Shaping a minibinder for a YlbF family regulator

The target is a YlbF family regulator from a Bacillota bacterium, possibly a single domain of it: MFMEKEQLLSLTYHLKDIISNDESLLILKKLEIAIESNEAVKELSNKMHVALSEYELCEVEQEKTLLQQRLHEAKLALDIHPLVREYYSAYQPVRLMYQEIQTSLFTPFNLHFCGDIG

The starting binder has 65 residues: MSDRERRERLIQELIELGPENLTEEDIQLIYDILDEVFEEIRARDKRFSRLFGFPDLFSDRFEDR

This is the structural model for those sequences.
């Protein structure tokens, strides 16, 4: 019992360390810095949010189709930016890692991390 | 051995301790320890979800990325 508790903690902290040093997670952190200092990405994000707001606030059905098209175009322009695409690529392995641990280790015991990512 | 293989082996070792050897308190302890790093990941996801418009309004195209 006592020895098993120490083995449990040792394995768990070793796993935590591997997760904290995951290559994809480290790449994400670098990309976050680059994205937050990139004015072109900020402008594309702002245009997408303006288009989204206009679409969501529109009460005229005839105009909603045009606003949806504008939102689609603004989101696409953001998504094809090279830094944004690099972020999405690095994000997928991190998302999969999160899901694997949730499914393999915690779902059998009805535990879930607060808020799914994704 | 890659980090992914090490991670998978460690998860398997934890599972092999088994439900008869892991109390509900033990599982909660594992969760609390790992949640420290996953809380950082969730915070990161929330911050950039807002920037990129998550949940993806056009989710089928996000899956292509």
């Amino acid at each position: 019992m006592f020895m098993e508790k120490e083995q449990l903690l040792s394995l768990t902290y070793h796993l935590k360390d591997i997760i904290s040093n995951d290559e994809s997670l480290l790449i994400l952190k670098k990309l976050e810095i680059a994205i937050e200092s990139n004015e072109a990405v900020k402008e594309l994000s702002n245009k997408m949010h303006v288009a989204l707001s206009e679409y969501e606030l529109c009460e005229v059905e005839q105009e909603k189709t045009l606003l949806q098209q504008r939102l689609h175009e603004a989101k696409l322009a953001l998504d094809i930016h090279p830094l944004v695409r690099e972020y999405y690529s690095a994000y997928q392995p991190v998302r999969l890692m999160y899901q694997e641990i949730q499914t393999s280790l915690f779902t059998p015991f009805n535990l879930h991390f607060c808020g799914d990512i994704g | 051995m890659s980090d992914r293989e090490r991670r998978e082996r460690l998860i398997q070792e934890l599972i092999e301790l088994g439900p008869e050897n892991l109390t509900e308190e033990d599982i909660q302890l594992i969760y609390d320890i790992l949640d420290e790093v996953f809380e950082e990941i969730r915070a990161r996801d929330k911050r950039f979800s807002r920037l990129f418009g998550f949940p993806d309004l056009f989710s089928d195209r996000f899956e292509d990325r």

The site is mostly helical. The binder's first helix lies against target L11, L15 and I18. Its long second helix runs from target L8 and T12, past F106 and Y98, to Y87 and Y88, with charged residues such as K5, K16 and E32 along the way. Edits always refer to binder positions. All structures and effects on binding here come from computation rather than experiment.

Step 1. Q: What does I41L do? A: Predicted binding is unchanged, and the starting design stays. This second-helix position trades target L25 and V94 for Y98, apparently exchanging one hydrophobic contact for another of similar value.

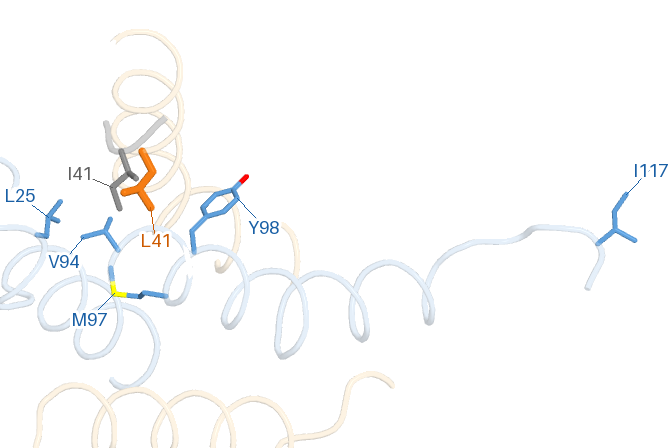
I41L near target L25, V94 and Y98, with the old side chain gray, the new one orange and target residues blue. Here and below, any dashes link polar atoms that lie close in one sampled model; some don't hold up in repeat predictions, and the text doesn't count them.

Step 2. Q: How does D64I fare? A: It is predicted to be harmless but brings no gain, so it is set aside. Neither side chain at this tail position keeps a steady hold on the target.

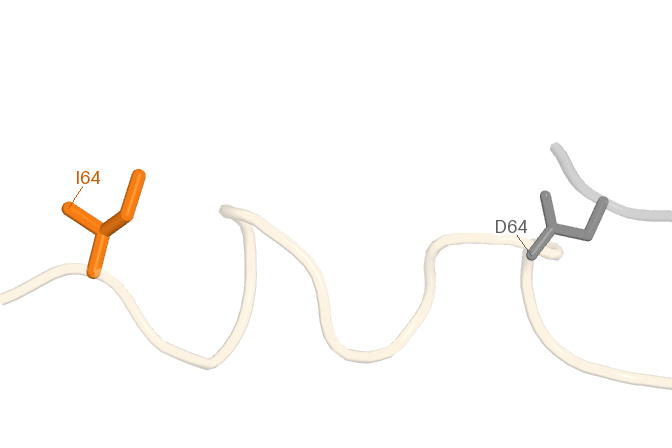
D64I, with the old binder overlaid on the new pose and no target residue close enough to draw.

Step 3. Q: What about R7H+I11Y+F62R? A: The trio ranks worse. In the first helix, R7 touches target L15 and M97 and forms salt bridges with D22 and E100, while I11 meets L15. Neither replacement keeps a steady contact, which probably explains the decline. Loop position 62 contributes little either way.

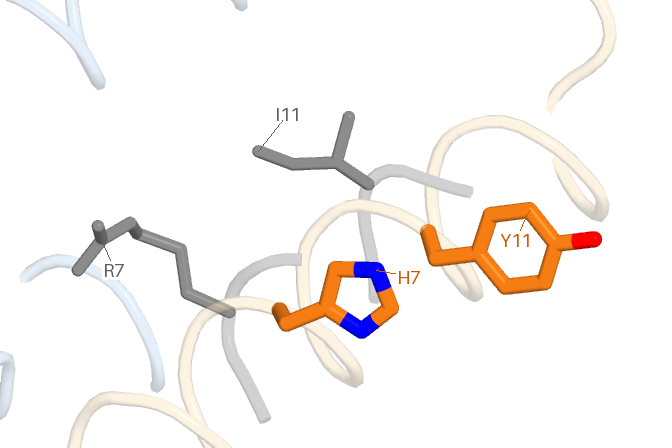
R7H and I11Y, with the old binder overlaid on the new pose and no target residue close enough to draw.

Step 4. Q: Where does I30Q+V37L+D64I rank? A: It ranks better and becomes the best design so far. In the second helix, Q30 keeps isoleucine's contacts with target L8, T12 and F106, and its amide adds a hydrogen bond to T12. The longer L37 retains target I19 and trades S20 for K16 and Y98. I64 now meets target L71. Since D64I was neutral alone, the other edits may matter more, though neither is isolated.

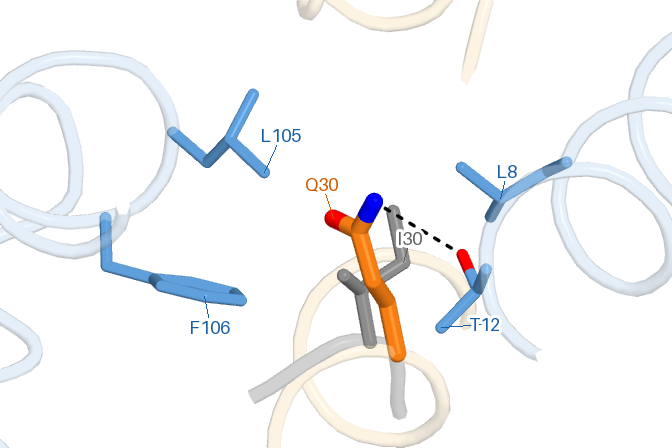
I30Q among target L8, T12, L105 and F106.

Step 5. Q: What follows from L10S+L17A+D56P? A: Predicted binding is reduced, and the pose shifts. Of target H14, L15 and I18, the small S10 keeps only L15. A17 leaves target Q7 and L8 for M3. Shrinking two first-helix leucines plausibly costs hydrophobic burial, although proline could also disturb the third helix, where position 56 has no steady target contact.

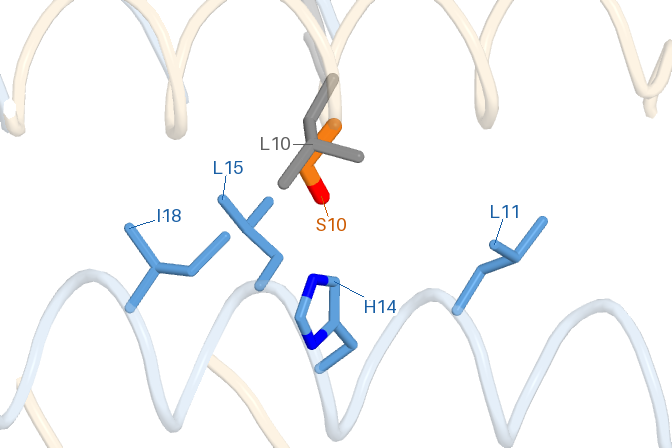
L10S beside target L11, H14, L15 and I18.

Step 6. Q: How does L17I+R42F+D45V compare? A: It scores above the best design so far and replaces it. I17 adds target E4 to its contacts with Q7 and L8. Midway along the second helix, F42 gives up arginine's hydrogen bond to the target F113 backbone and meets Y98 and G115. V45 rests against target Y91, dropping aspartate's hydrogen bonds there and its salt bridge with R95. Nonpolar side chains may suit these tyrosine rings, but the credit belongs to the set.

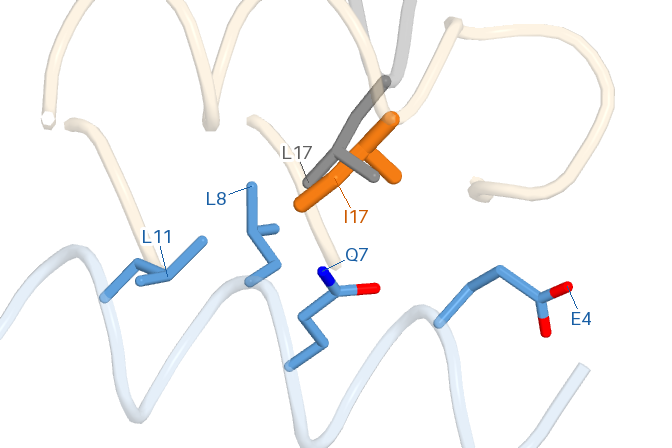
L17I alongside target E4, Q7, L8 and L11.

Step 7. Q: What does F62R do alone? A: Predicted binding is essentially unchanged, so the step 6 design stays. The binder's loop loses a contact with target Q92 that seems dispensable. This also points toward the first-helix edits as the trouble in step 3.

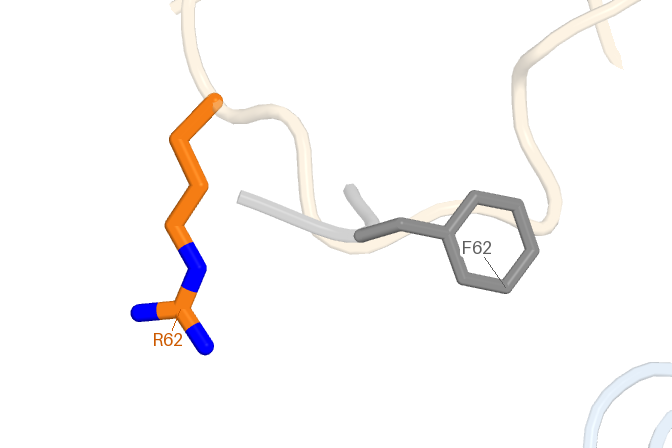
F62R, with the old binder overlaid on the new pose and no target residue close enough to draw.

Step 8. Q: What is the effect of E8Q+V45D+L51Y? A: The combination is predicted to be harmful. Q8 replaces a like-charge encounter with target E100 by a hydrogen bond, and D45 regains one to Y91. Y51 reaches target E36 and keeps its backbone bond to S45, while neighboring binder F52 loses target I35. The new bonds may not repay the cost of shedding water, but the contacts identify no clear cause.

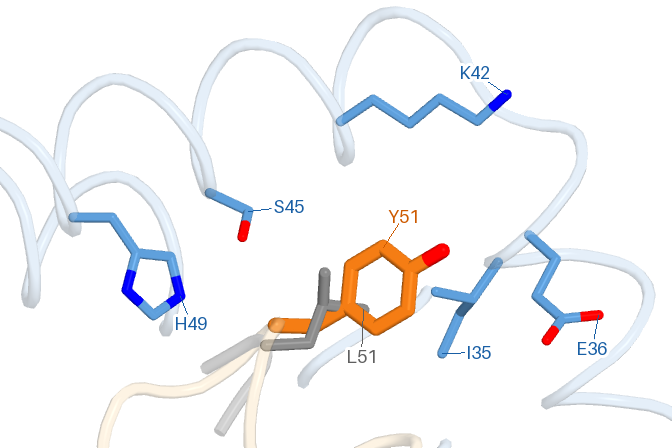
L51Y near target I35, E36, S45 and H49.

Step 9. Q: And L34W+F42L+L51Y? A: This scores below the best design so far. W34 keeps leucine's contacts, including target T12, L15 and F106, and adds I19 and L105. Y51 hydrogen-bonds to target E36, but L42 loses Y98. Binder I17, N21 and L22 all lose target E4, so the bulky tryptophan may be nudging that region aside.

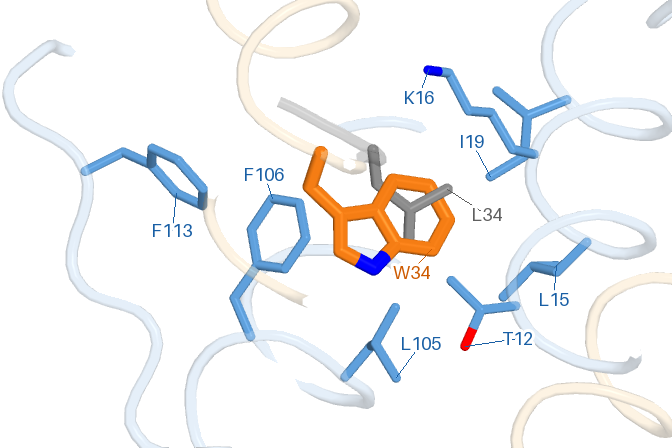
L34W surrounded by target T12, L15, K16, I19, L105, F106 and F113.

Step 10. Q: Does F48V change anything? A: It ranks about level and is not kept. Late in the second helix, valine retains target E32 and Y87 but loses I35 and E36. The full reach of the aromatic ring appears optional here.

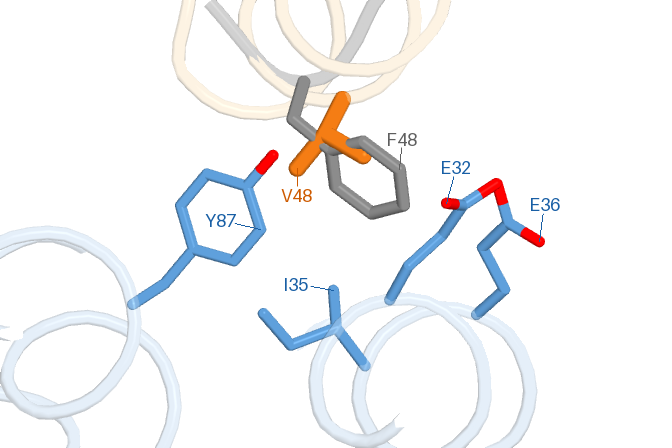
F48V facing target E32, I35, E36 and Y87.

Step 11. Q: How does V45E+L57I+R61D do? A: It ranks worse. E45 still touches target Y91, third-helix I57 gains Y91 and a backbone hydrogen bond to R95, and position 61 has no steady partner before or after. These contacts do not explain the loss. As in step 8, an acid replaces V45, hinting that charge sits poorly against that ring.

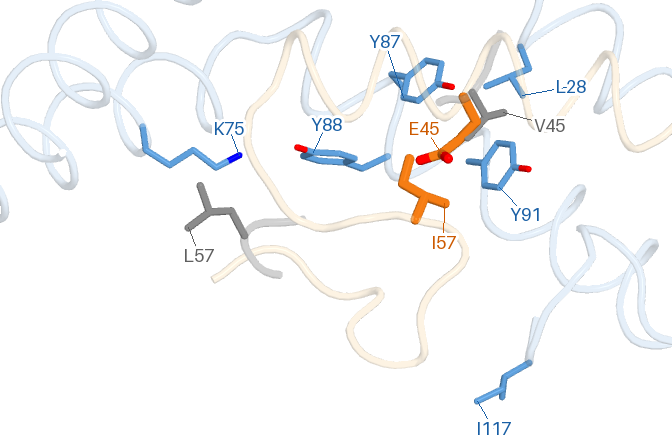
V45E and L57I near target Y87, Y88 and Y91.

Step 12. Q: What comes of L14I? A: It is predicted to be helpful and is carried forward. This first-helix position keeps target L11 and L105 and exchanges L8 for F109. Binder L22 also gains F109, while I11 gains target I101 and P19 gains H112. Branching closer to the backbone may seat the helix and following loop better on this hydrophobic patch.

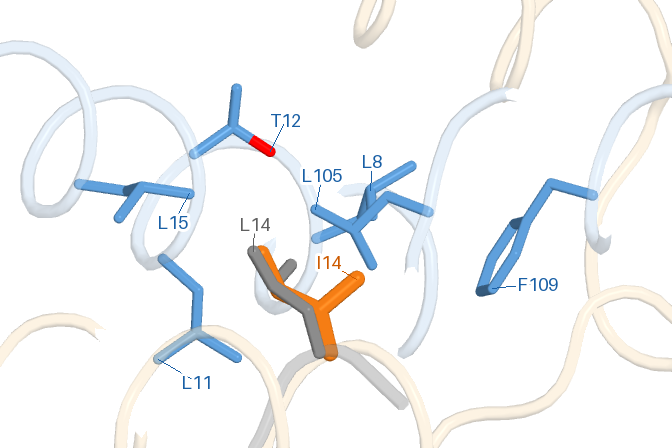
L14I among target L8, L11, L105 and F109.

Step 13. Q: What happens with D26V? A: Predicted binding is reduced. Near the start of the second helix, D26 forms a salt bridge with target K5. Valine touches K5 and L8 but cannot pair charges, which likely outweighs the added contact.

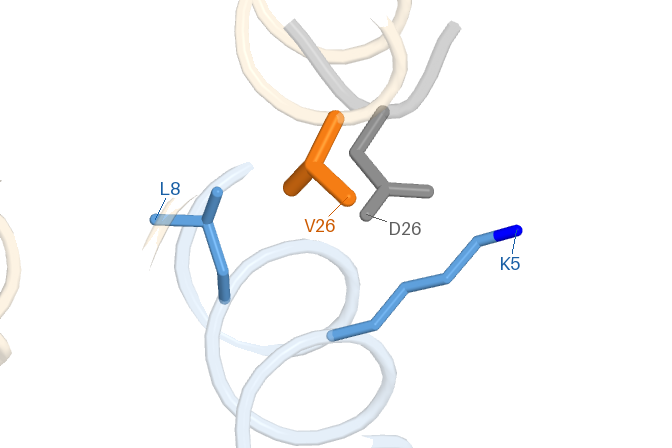
D26V next to target K5 and L8.

Step 14. Q: And D26K? A: It scores below the step 12 design. Lysine still touches target K5, but now positive faces positive. Both replacements lose the salt bridge, along with the contacts from binder I11 and I14 to target I101 and F109, suggesting that the acid helps position the binder.

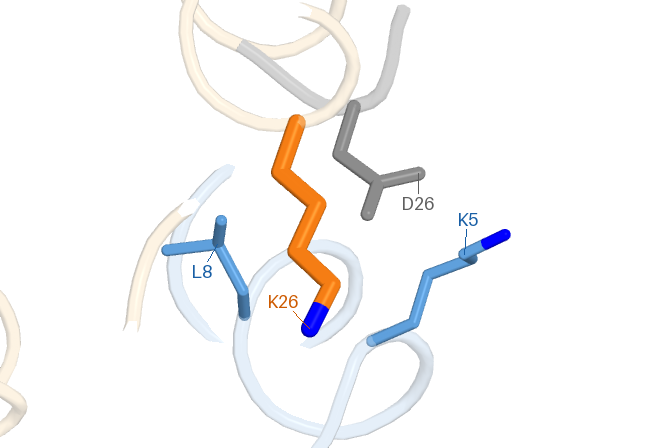
D26K next to target K5 and L8.

Step 15. Q: How does R7P+E8D+F52G rank? A: It ranks worse, with a shifted pose. P7 loses the salt bridges to target D22 and E100, and D8 has no steady contact. F52 nestles among target I35, V84, Y87 and Y88, whereas glycine only grazes M48 and K75. Either loss could matter, and both proline and glycine tend to destabilize helices.

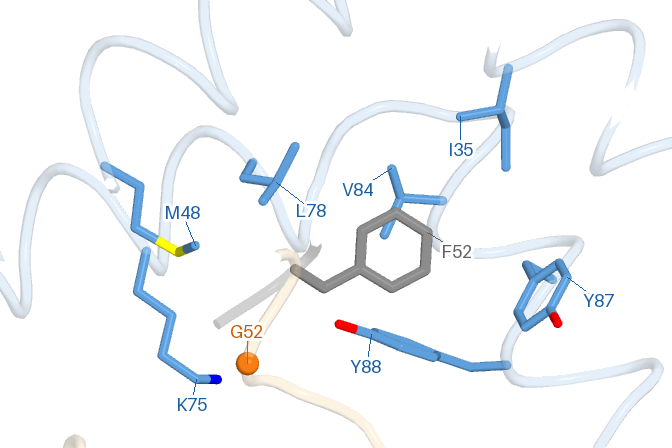
F52G amid target I35, M48, K75, V84, Y87 and Y88.

Step 16. Q: What does F38Q+R44A+L57F bring? A: Predicted binding is sharply reduced. In the second helix, F38 lies against target I19, Y98 and I101. Polar Q38 keeps only Y98 of these, while gaining F113. A44 loses the salt bridge to target E32, and F57 picks up target L52. Losing a hydrophobic anchor and a charge pair together could explain the large drop.

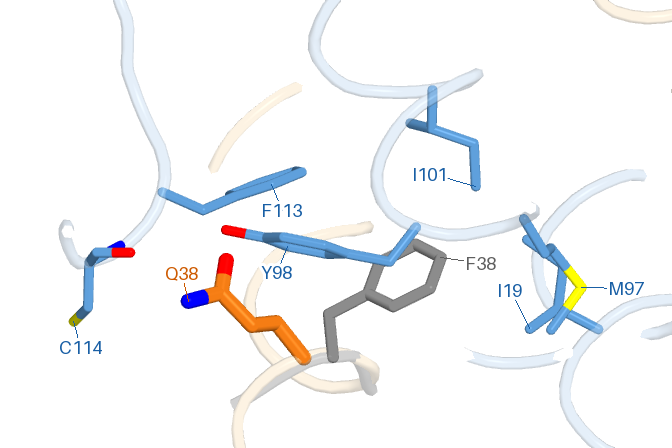
F38Q near target I19, Y98, I101 and F113.

Step 17. Q: What is the result of I11R+R44L+F48P? A: The set is predicted to be harmful, and the pose moves. R11 hydrogen-bonds to target S104 but abandons L15, E100 and I101. L44 touches target L28, K29 and E32 without a salt bridge. P48 keeps the same partners as the tolerated valine, but may kink the helix. Any of the three could contribute.

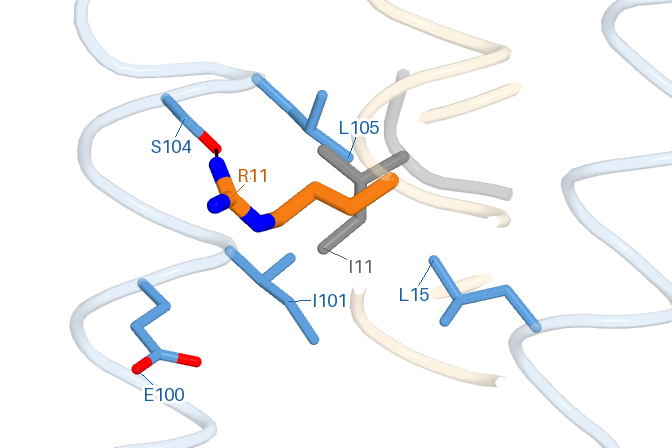
I11R beside target L15, E100, I101, S104 and L105.

The overall best is the step 12 design, carrying L14I+L17I+I30Q+V37L+R42F+D45V+D64I. It ranks far better than the start, and its interface is predicted with confidence: MSDRERRERLIQEIIEIGPENLTEEDIQLQYDILDELFEEIFARVKRFSRLFGFPDLFSDRFEIR

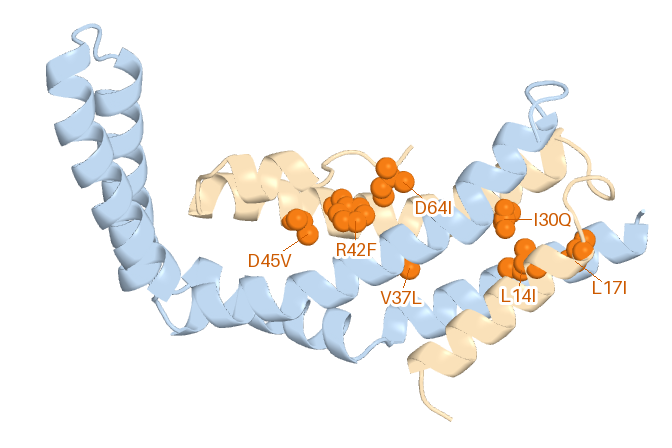
The final complex, with the target pale blue, the binder pale orange and side chains that differ from the start as orange spheres.

So what does this target want? The predictions favor a hydrophobic face on the first helix, with binder L10, I11, I14 and I17 covering target L8, L11, L15, L105 and F109. On the second, they favor leucines at 34 and 37, aromatics at 38 and 42 against target Y98, valine at 45 against Y91, and phenylalanine at 52 beside Y87 and Y88. Q30 offers a polar partner for target T12, though that hydrogen bond is absent from the final model.

Around this core, the predictions favor complementary charges: binder D26 with target K5, R7 with D22 and E100, and R44 with E32. Only the preferences for I14 and D26 rest on single edits; the others are inferred from combinations. Positions 41, 48, 62 and 64 tolerate the single changes tried. The predictions argue against losing those salt bridges, shrinking or polarizing the hydrophobic anchors, and placing proline in the helices, and more tentatively against acids at 45 or bulkier rings at 34 and 51.